# Variants of a minibinder against a phytocyanin domain

The target was a phytocyanin domain-containing protein from Fabaceae.

Target sequence: MDATRILAQGVFVFLVITYVGAEREPRTILVGDSQGWQAGTNYTQWAIQNSPFHINDTLVFKYPGNSTTLAQSVYLLPNQWSYITCEFRGAKLLGNATEGDGEGFKVELNQLTPYYFASAEGNFYDCIAGLSKFIAVPSTSSGSS

Starting binder sequence: DILFLEMMIEAFLDFVEKHGGLSSEELKRYLREKFKDNKVISQEEFDRILERMGAAFEGFKAR

Structure prediction before any mutation:
Amino acid sequence: MDATRILAQGVFVFLVITYVGAEREPRTILVGDSQGWQAGTNYTQWAIQNSPFHINDTLVFKYPGNSTTLAQSVYLLPNQWSYITCEFRGAKLLGNATEGDGEGFKVELNQLTPYYFASAEGNFYDCIAGLSKFIAVPSTSSGSS
Amino acid sequence: DILFLEMMIEAFLDFVEKHGGLSSEELKRYLREKFKDNKVISQEEFDRILERMGAAFEGFKAR
Repeated sequence: MDATRILAQGVFVFLVITYVGAEREPRTILVGDSQGWQAGTNYTQWAIQNSPFHINDTLVFKYPGNSTTLAQSVYLLPNQWSYITCEFRGAKLLGNATEGDGEGFKVELNQLTPYYFASAEGNFYDCIAGLSKFIAVPSTSSGSS
Repeated sequence: DILFLEMMIEAFLDFVEKHGGLSSEELKRYLREKFKDNKVISQEEFDRILERMGAAFEGFKAR
């Protein structure tokens, strides 16, 4: 019995167990962490750090519902062009400026398509300046594989 | 096309930083001159982006 083969089998089993143990139940994810949904956080970096997203994950957008200077909204933009240029024609309003208080506004990721999130506040300034937008691309929720 | 849009956004943000006291019409005139040789996007789409940028500049100034 070769000791090298035994060690290689042990390492392989460990890697498989570790990989399977990284599978998780759907998450509830606070957008922007403690910063919430406001102008000025680097949400693209936040989204990369929280990737991968999965089907059935829930995003929570917390923003003050009674502030004129901190007002935000949650729109779903229809495509990459609209996301880059901040074109809100054809966008879907998911959460208006009053719905971010308390538990926050929640969006379930139930499509295997890119989600282009943006705020229309500041007459689109927050979107155009890249201060309140990000992309989430969910994959399937992996069970055991 | 994405690079051109990024150049427009960078020019917008540079104007906002350096000339925040000017009007949205001055912003749009600046951008029209800077990108006058545009062959990447339609004039209609260019004008729509400028109107959004004008509105955004007023939103920036209101804060």

All structures and binding changes described here were predicted by computation, and none was observed experimentally.

## Helix 3 and the C-terminal loop

Round 1 changed the binder from R to W at position 48 and R to K at position 63. In helix 3, R48 had rested against the target's like-charged R89, while R63, in the terminal loop, had formed a salt bridge with target D126. Introducing the pair gave a steep decline in predicted binding. No reliable complex emerged, so neither substitution could be singled out, and the starting design remained the parent.

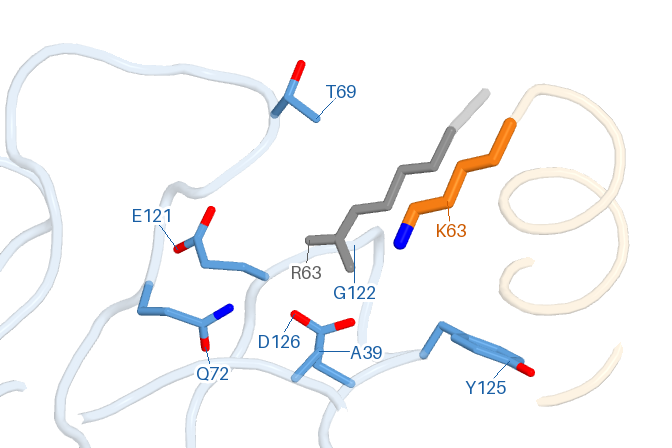
R to K at position 63 near target E121 and D126, with the old side chain gray, the new one orange and target residues blue. The close-ups each come from a single predicted structure, whose polar contacts are dashed; the text follows the consensus of the predictions, so the two can differ.

Round 2 combined E to L at position 58, where helix 3 had grazed target N123, with R to H at position 63, the partner of target D126. The predicted effect was that binding became far weaker. The binder could not be placed with confidence. Histidine, being shorter and mostly uncharged, may have failed to sustain the salt bridge, although its effect was not isolated.

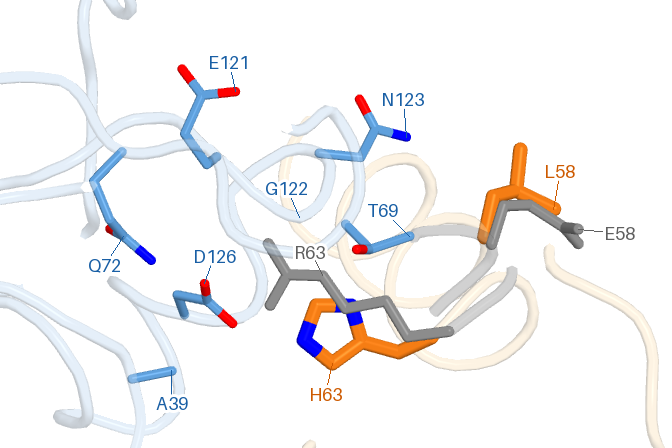
R to H at position 63 and E to L at position 58, near target E121, N123 and D126.

## The nonpolar face of helix 1

Round 3 substituted L to A at position 13, where helix 1 had leaned on target A129. The binder ended up binding far worse in the prediction, with no dependable placement. Alanine was probably too short to fill the space opposite such a small target side chain.

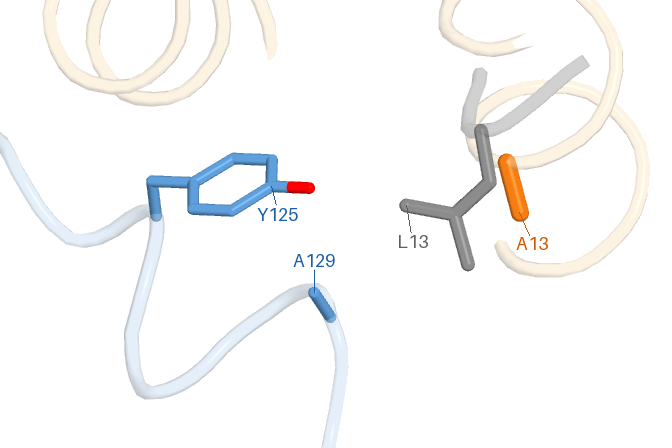
L to A at position 13, beside target Y125 and A129.

Round 4 changed L to Q at position 5, whose leucine had nestled against target W81, I84 and T85. With glutamine in place, modelled binding was far weaker than for the parent. Only the contact with target T85 survived, suggesting that a polar amide was poorly suited to this largely hydrophobic patch.

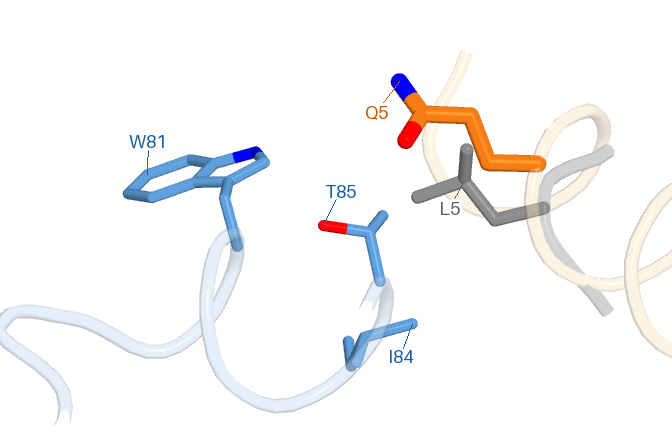
L to Q at position 5, facing target W81, I84 and T85.

## The middle of helix 3

Round 5 changed R to Y at both positions 52 and 63. Binder R52 had hydrogen-bonded to the backbone of target T85 and C86, formed a salt bridge with target E87, and lain against target C86, E87, F124 and I128; R63 had paired with target D126. Introducing the tyrosines brought a large decline in computed binding. No credible arrangement was found, plausibly because neutral rings could not replace arginines opposite acidic residues, though the blame could not be apportioned.

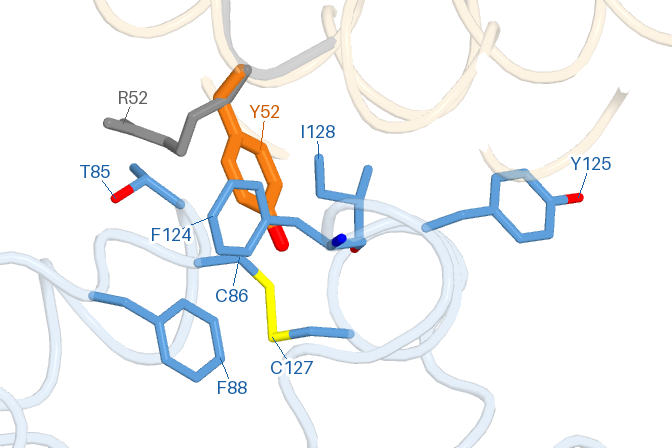
R to Y at position 52, overlaid on the parent's pose near target T85, C86, F124 and I128.

Round 6 changed only R to D at position 52, replacing the arginine that engaged target E87 and the neighbouring backbone. The expected effect was much weaker binding. The model settled on no clear complex. Aspartate presumably lacked the necessary reach and hydrogen-bond donors, and its negative charge would oppose that of target E87.

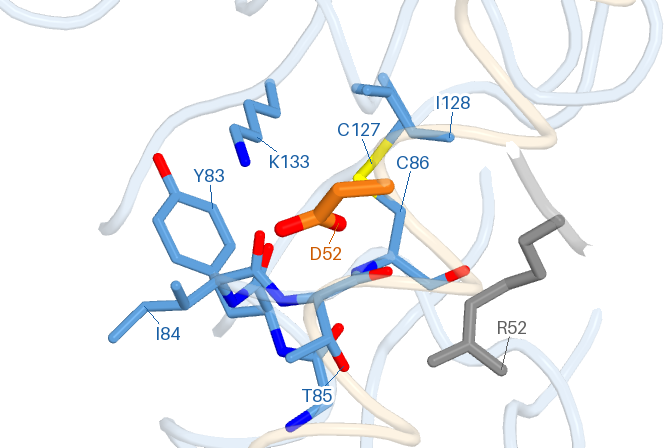
R to D at position 52, overlaid on the parent's pose near target T85, C86 and I128.

Round 7 substituted A to L at position 55, whose backbone had hydrogen-bonded to target N123. The binder ended up with better predicted binding and became the parent. Leucine made the same backbone bond, so the contacts did not explain the gain; a larger nonpolar side chain may have sheltered this part of the interface from water.

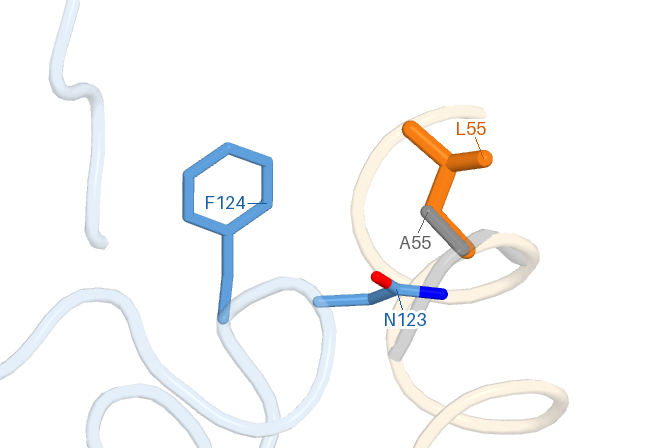
A to L at position 55, beside target N123 and F124.

Round 8 changed R to F at position 52. In the new parent, this arginine still bonded to the backbone of target T85 and C86 and paired with target E87. With phenylalanine in place, computed binding was far weaker than for the parent, and the binder's position was unresolved. As with tyrosine, aromatic bulk appeared to be no substitute for positive charge and hydrogen bonding.

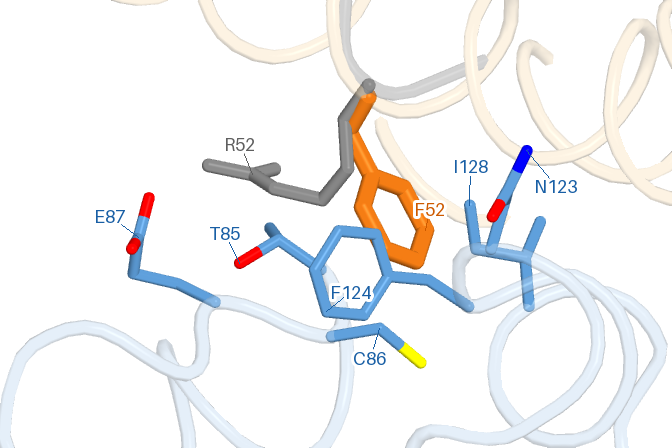
R to F at position 52, overlaid on the parent's pose near target T85, C86, E87 and F124.

Round 9 paired I to K at position 49, which had touched target T85, with R to K at position 63, opposite target D126. Introducing both lysines produced a sharp fall in predicted binding. No trustworthy complex resulted. Placing a charge at a nonpolar contact could have been costly, as could shortening the salt-bridging side chain.

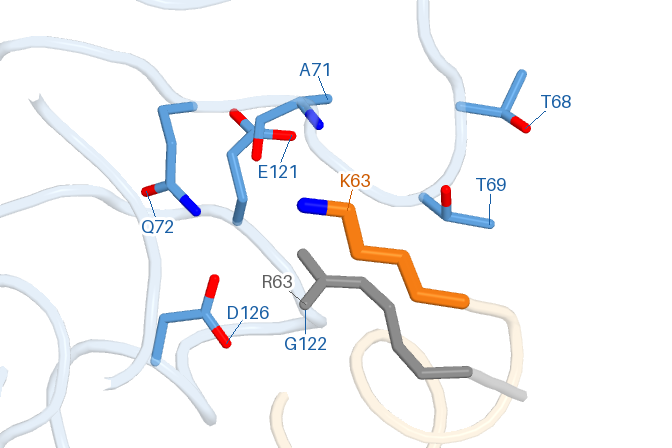
R to K at position 63, overlaid on the parent's pose near target E121 and D126.

## Contacts toward the two ends of the binder

Round 10 changed I to E at position 2 in helix 1 and F to Y at position 60 in helix 3, where the old residues had rested on target I84 and Y125, respectively. The predicted effect was that binding became stronger, and both substitutions were carried forward. Each new residue kept its predecessor's partner, leaving the cause unclear. Both sites may have been exposed enough to accommodate a polar group, but neither substitution could be credited alone.

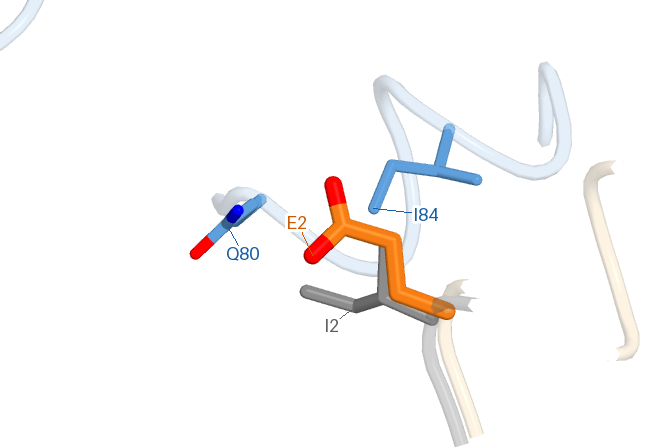
I to E at position 2, beside target Q80 and I84.

Round 11 changed L to A at position 55, restoring the starting residue at a site whose backbone bonded to target N123. The binder ended up binding worse in the model, so leucine was retained. The backbone bond persisted, which again implied that leucine's advantage lay in its side chain.

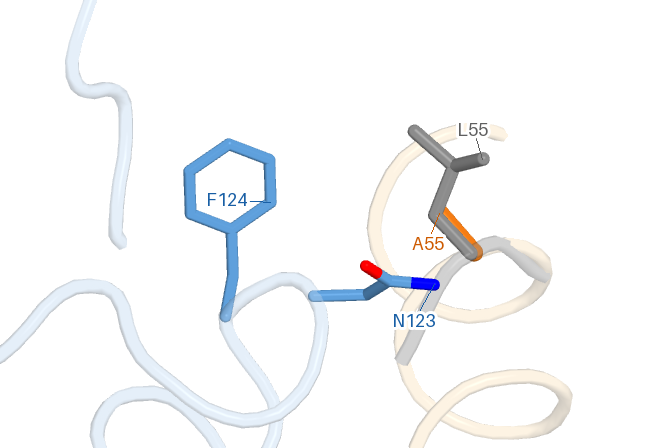
L to A at position 55, beside target N123 and F124.

Round 12 substituted R to F at position 63, the salt-bridge partner of target D126. With phenylalanine in place, predicted binding was far weaker than for the parent, and no bound arrangement was well supported. This isolated change suggested that the charge pair mattered, consistent with the earlier paired variants carrying lysine, histidine or tyrosine here.

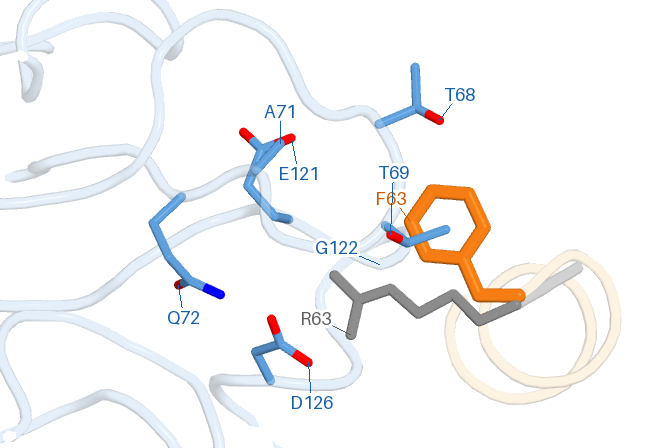
R to F at position 63, overlaid on the parent's pose near target E121 and D126.

Round 13 changed A to F at position 56 in helix 3. The alanine had sat against target Y125 and shared a backbone-to-backbone hydrogen bond with target N123. Introducing phenylalanine led to a large decline in modelled binding. The complex could not be reliably modelled, perhaps because the backbones approached too closely here to admit a ring.

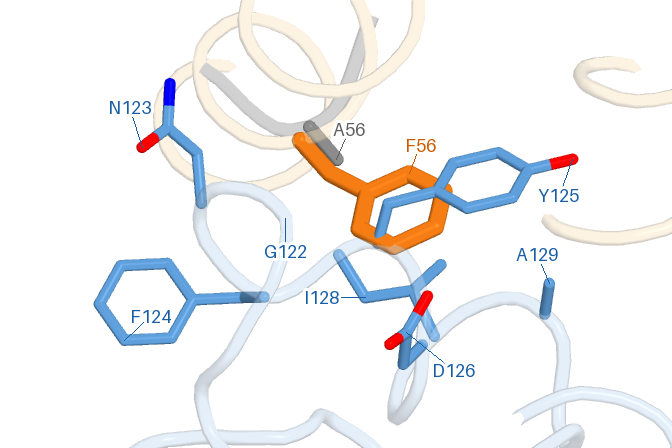
A to F at position 56, overlaid on the parent's pose near target N123, F124 and Y125.

Round 14 changed Y to P at position 60, where tyrosine had lain against target Y125. The expected effect was that binding became much weaker. The binder found no convincing placement; proline probably both disturbed helix 3 and removed useful aromatic surface.

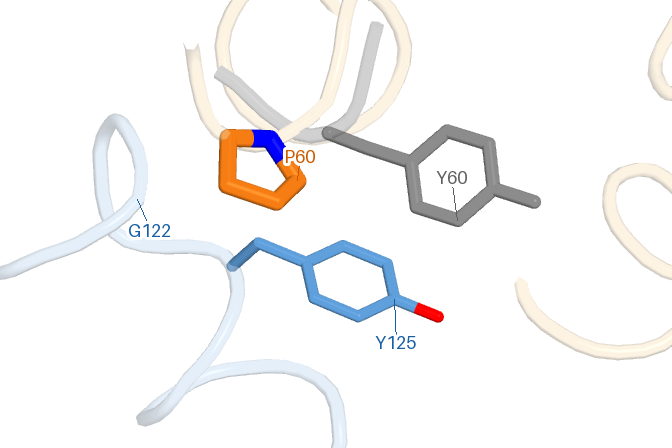
Y to P at position 60, near target G122 and Y125.

## Around target W81 and Y125

Round 15 combined D to I at position 1 with E to R at position 45. The terminal D1 had only brushed target W81, whereas E45, in helix 3, had pressed against it and formed a hydrogen bond. The binder ended up with far worse computed binding. Binder I1 remained marginal, R45 touched the tryptophan without the hydrogen bond, and binder I49 gained a contact with it. Losing an acceptor for the indole NH may have contributed, though the substitutions were not separated.

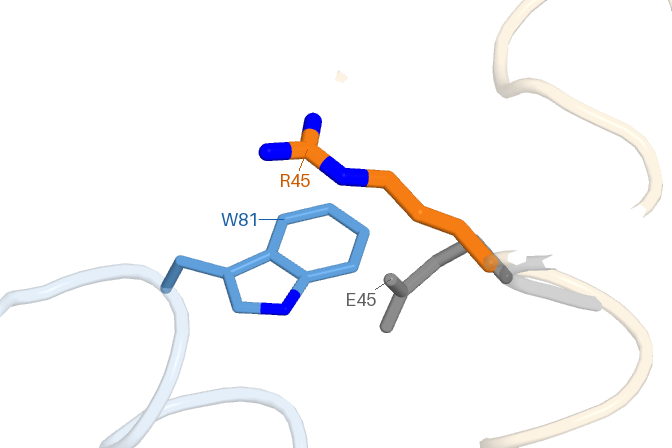
E to R at position 45, beside target W81.

Round 16 substituted L to V at position 5, which had contacted target W81, I84 and T85. With valine in place, predicted binding was stronger than for the parent, and this variant replaced it. Valine kept those partners, while binder I9 newly reached target I128 and binder L13 reached target Y125. Unlike glutamine, valine preserved the nonpolar character of the site, and its smaller size may have let helix 1 settle closer.

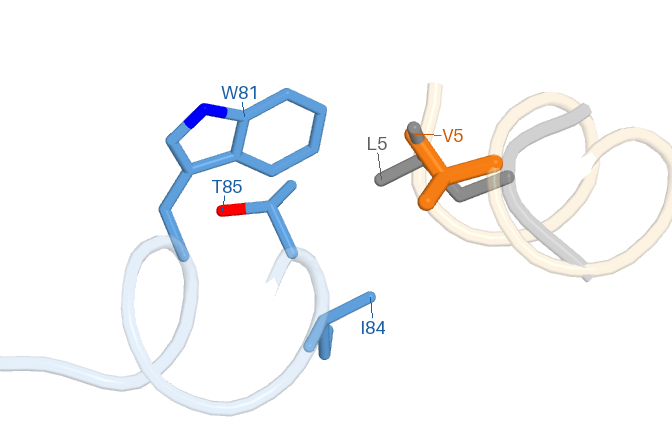
L to V at position 5, facing target W81, I84 and T85.

Round 17 changed F to G at position 12 and A to Q at position 56. In helix 1, F12 had covered target Y125 and I128, while A56 had met target N123 and Y125. Introducing the pair caused a steep drop in predicted binding, with no well-defined complex. Glycine could have left a cavity and loosened the helix, and glutamine may have crowded the same space as phenylalanine in round 13.

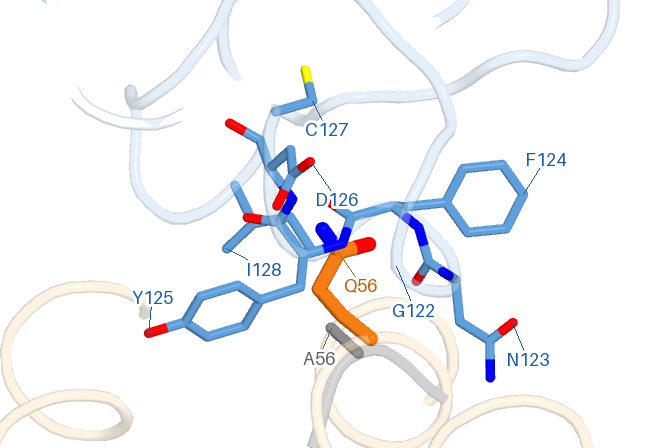
A to Q at position 56, overlaid on the parent's pose near target N123, Y125 and I128.

Round 18 paired I to W at position 41, a loop contact with target W81, with L to T at position 55, whose backbone bonded to target N123. The computed effect was far weaker binding. The binding geometry was left uncertain. Tryptophan may have been too bulky, or threonine too poor a helix former.

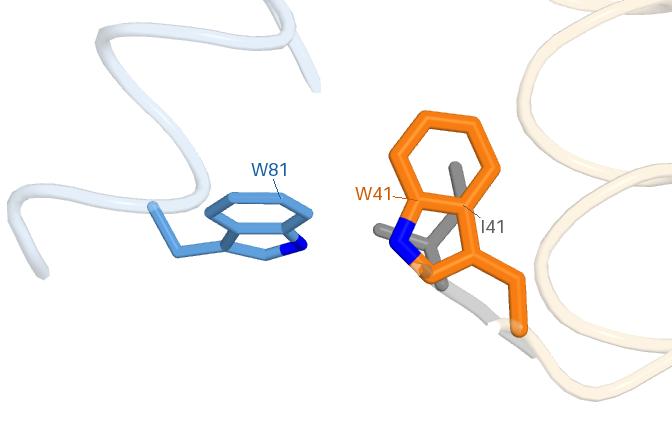
I to W at position 41, overlaid on the parent's pose beside target W81.

Round 19 changed G to S at position 59, which had skimmed target G122 and N123, and Y to A at position 60, which had contacted target Y125. The binder ended up binding far worse in the prediction. Serine lay against target G122 and N123 and hydrogen-bonded to the former's backbone, while alanine still touched target Y125. However, binder L55 and A56 lost their backbone bonds to target N123, and binder L13 lost contact with target Y125. Either substitution might have shifted the binder out of register.

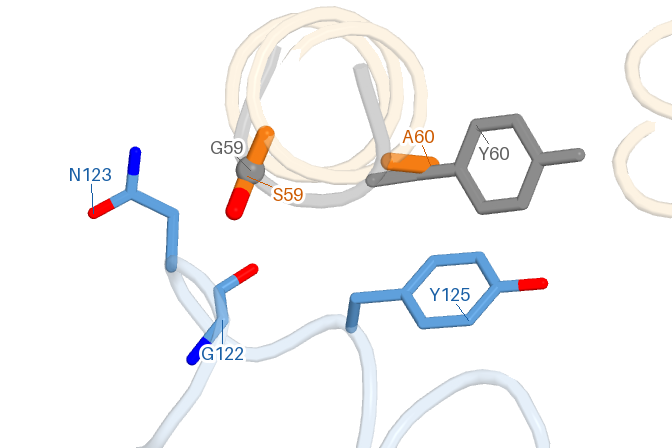
G to S at position 59 and Y to A at position 60, near target G122, N123 and Y125.

## The interface as a whole

The best design came from round 16 and carried E2, V5, L55 and Y60. It was predicted to bind far better than the start, through a confidently modelled interface in which binder E2 also hydrogen-bonded to target Q80 and touched target W81.

Final binder sequence: DELFVEMMIEAFLDFVEKHGGLSSEELKRYLREKFKDNKVISQEEFDRILERMGLAFEGYKAR

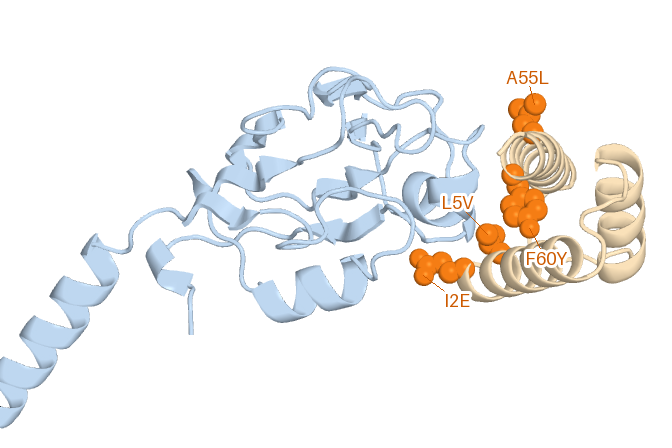
The final complex, with the target pale blue, the binder pale orange and side chains that differ from the start as orange spheres.

The predictions favored a nonpolar binder surface: V5, I41 and I49 against the target patch of W81, I84 and T85, and I9, F12 and L13 against that of Y125, I128 and A129. They also favored arginine at binder position 52, for target E87 and the adjacent backbone, and at 63, for target D126. Near target N123, they preferred leucine at binder position 55 and a small alanine at 56. Support for glutamate at 2 and 45, glycine at 59 and tyrosine over phenylalanine at 60 came only from paired substitutions, as did that for binder F12, I41 and I49. The clearest things to avoid were replacing either of those arginines, placing a polar amide at 5, shortening 13 or 55 to alanine, adding bulk at 56 and putting proline at 60.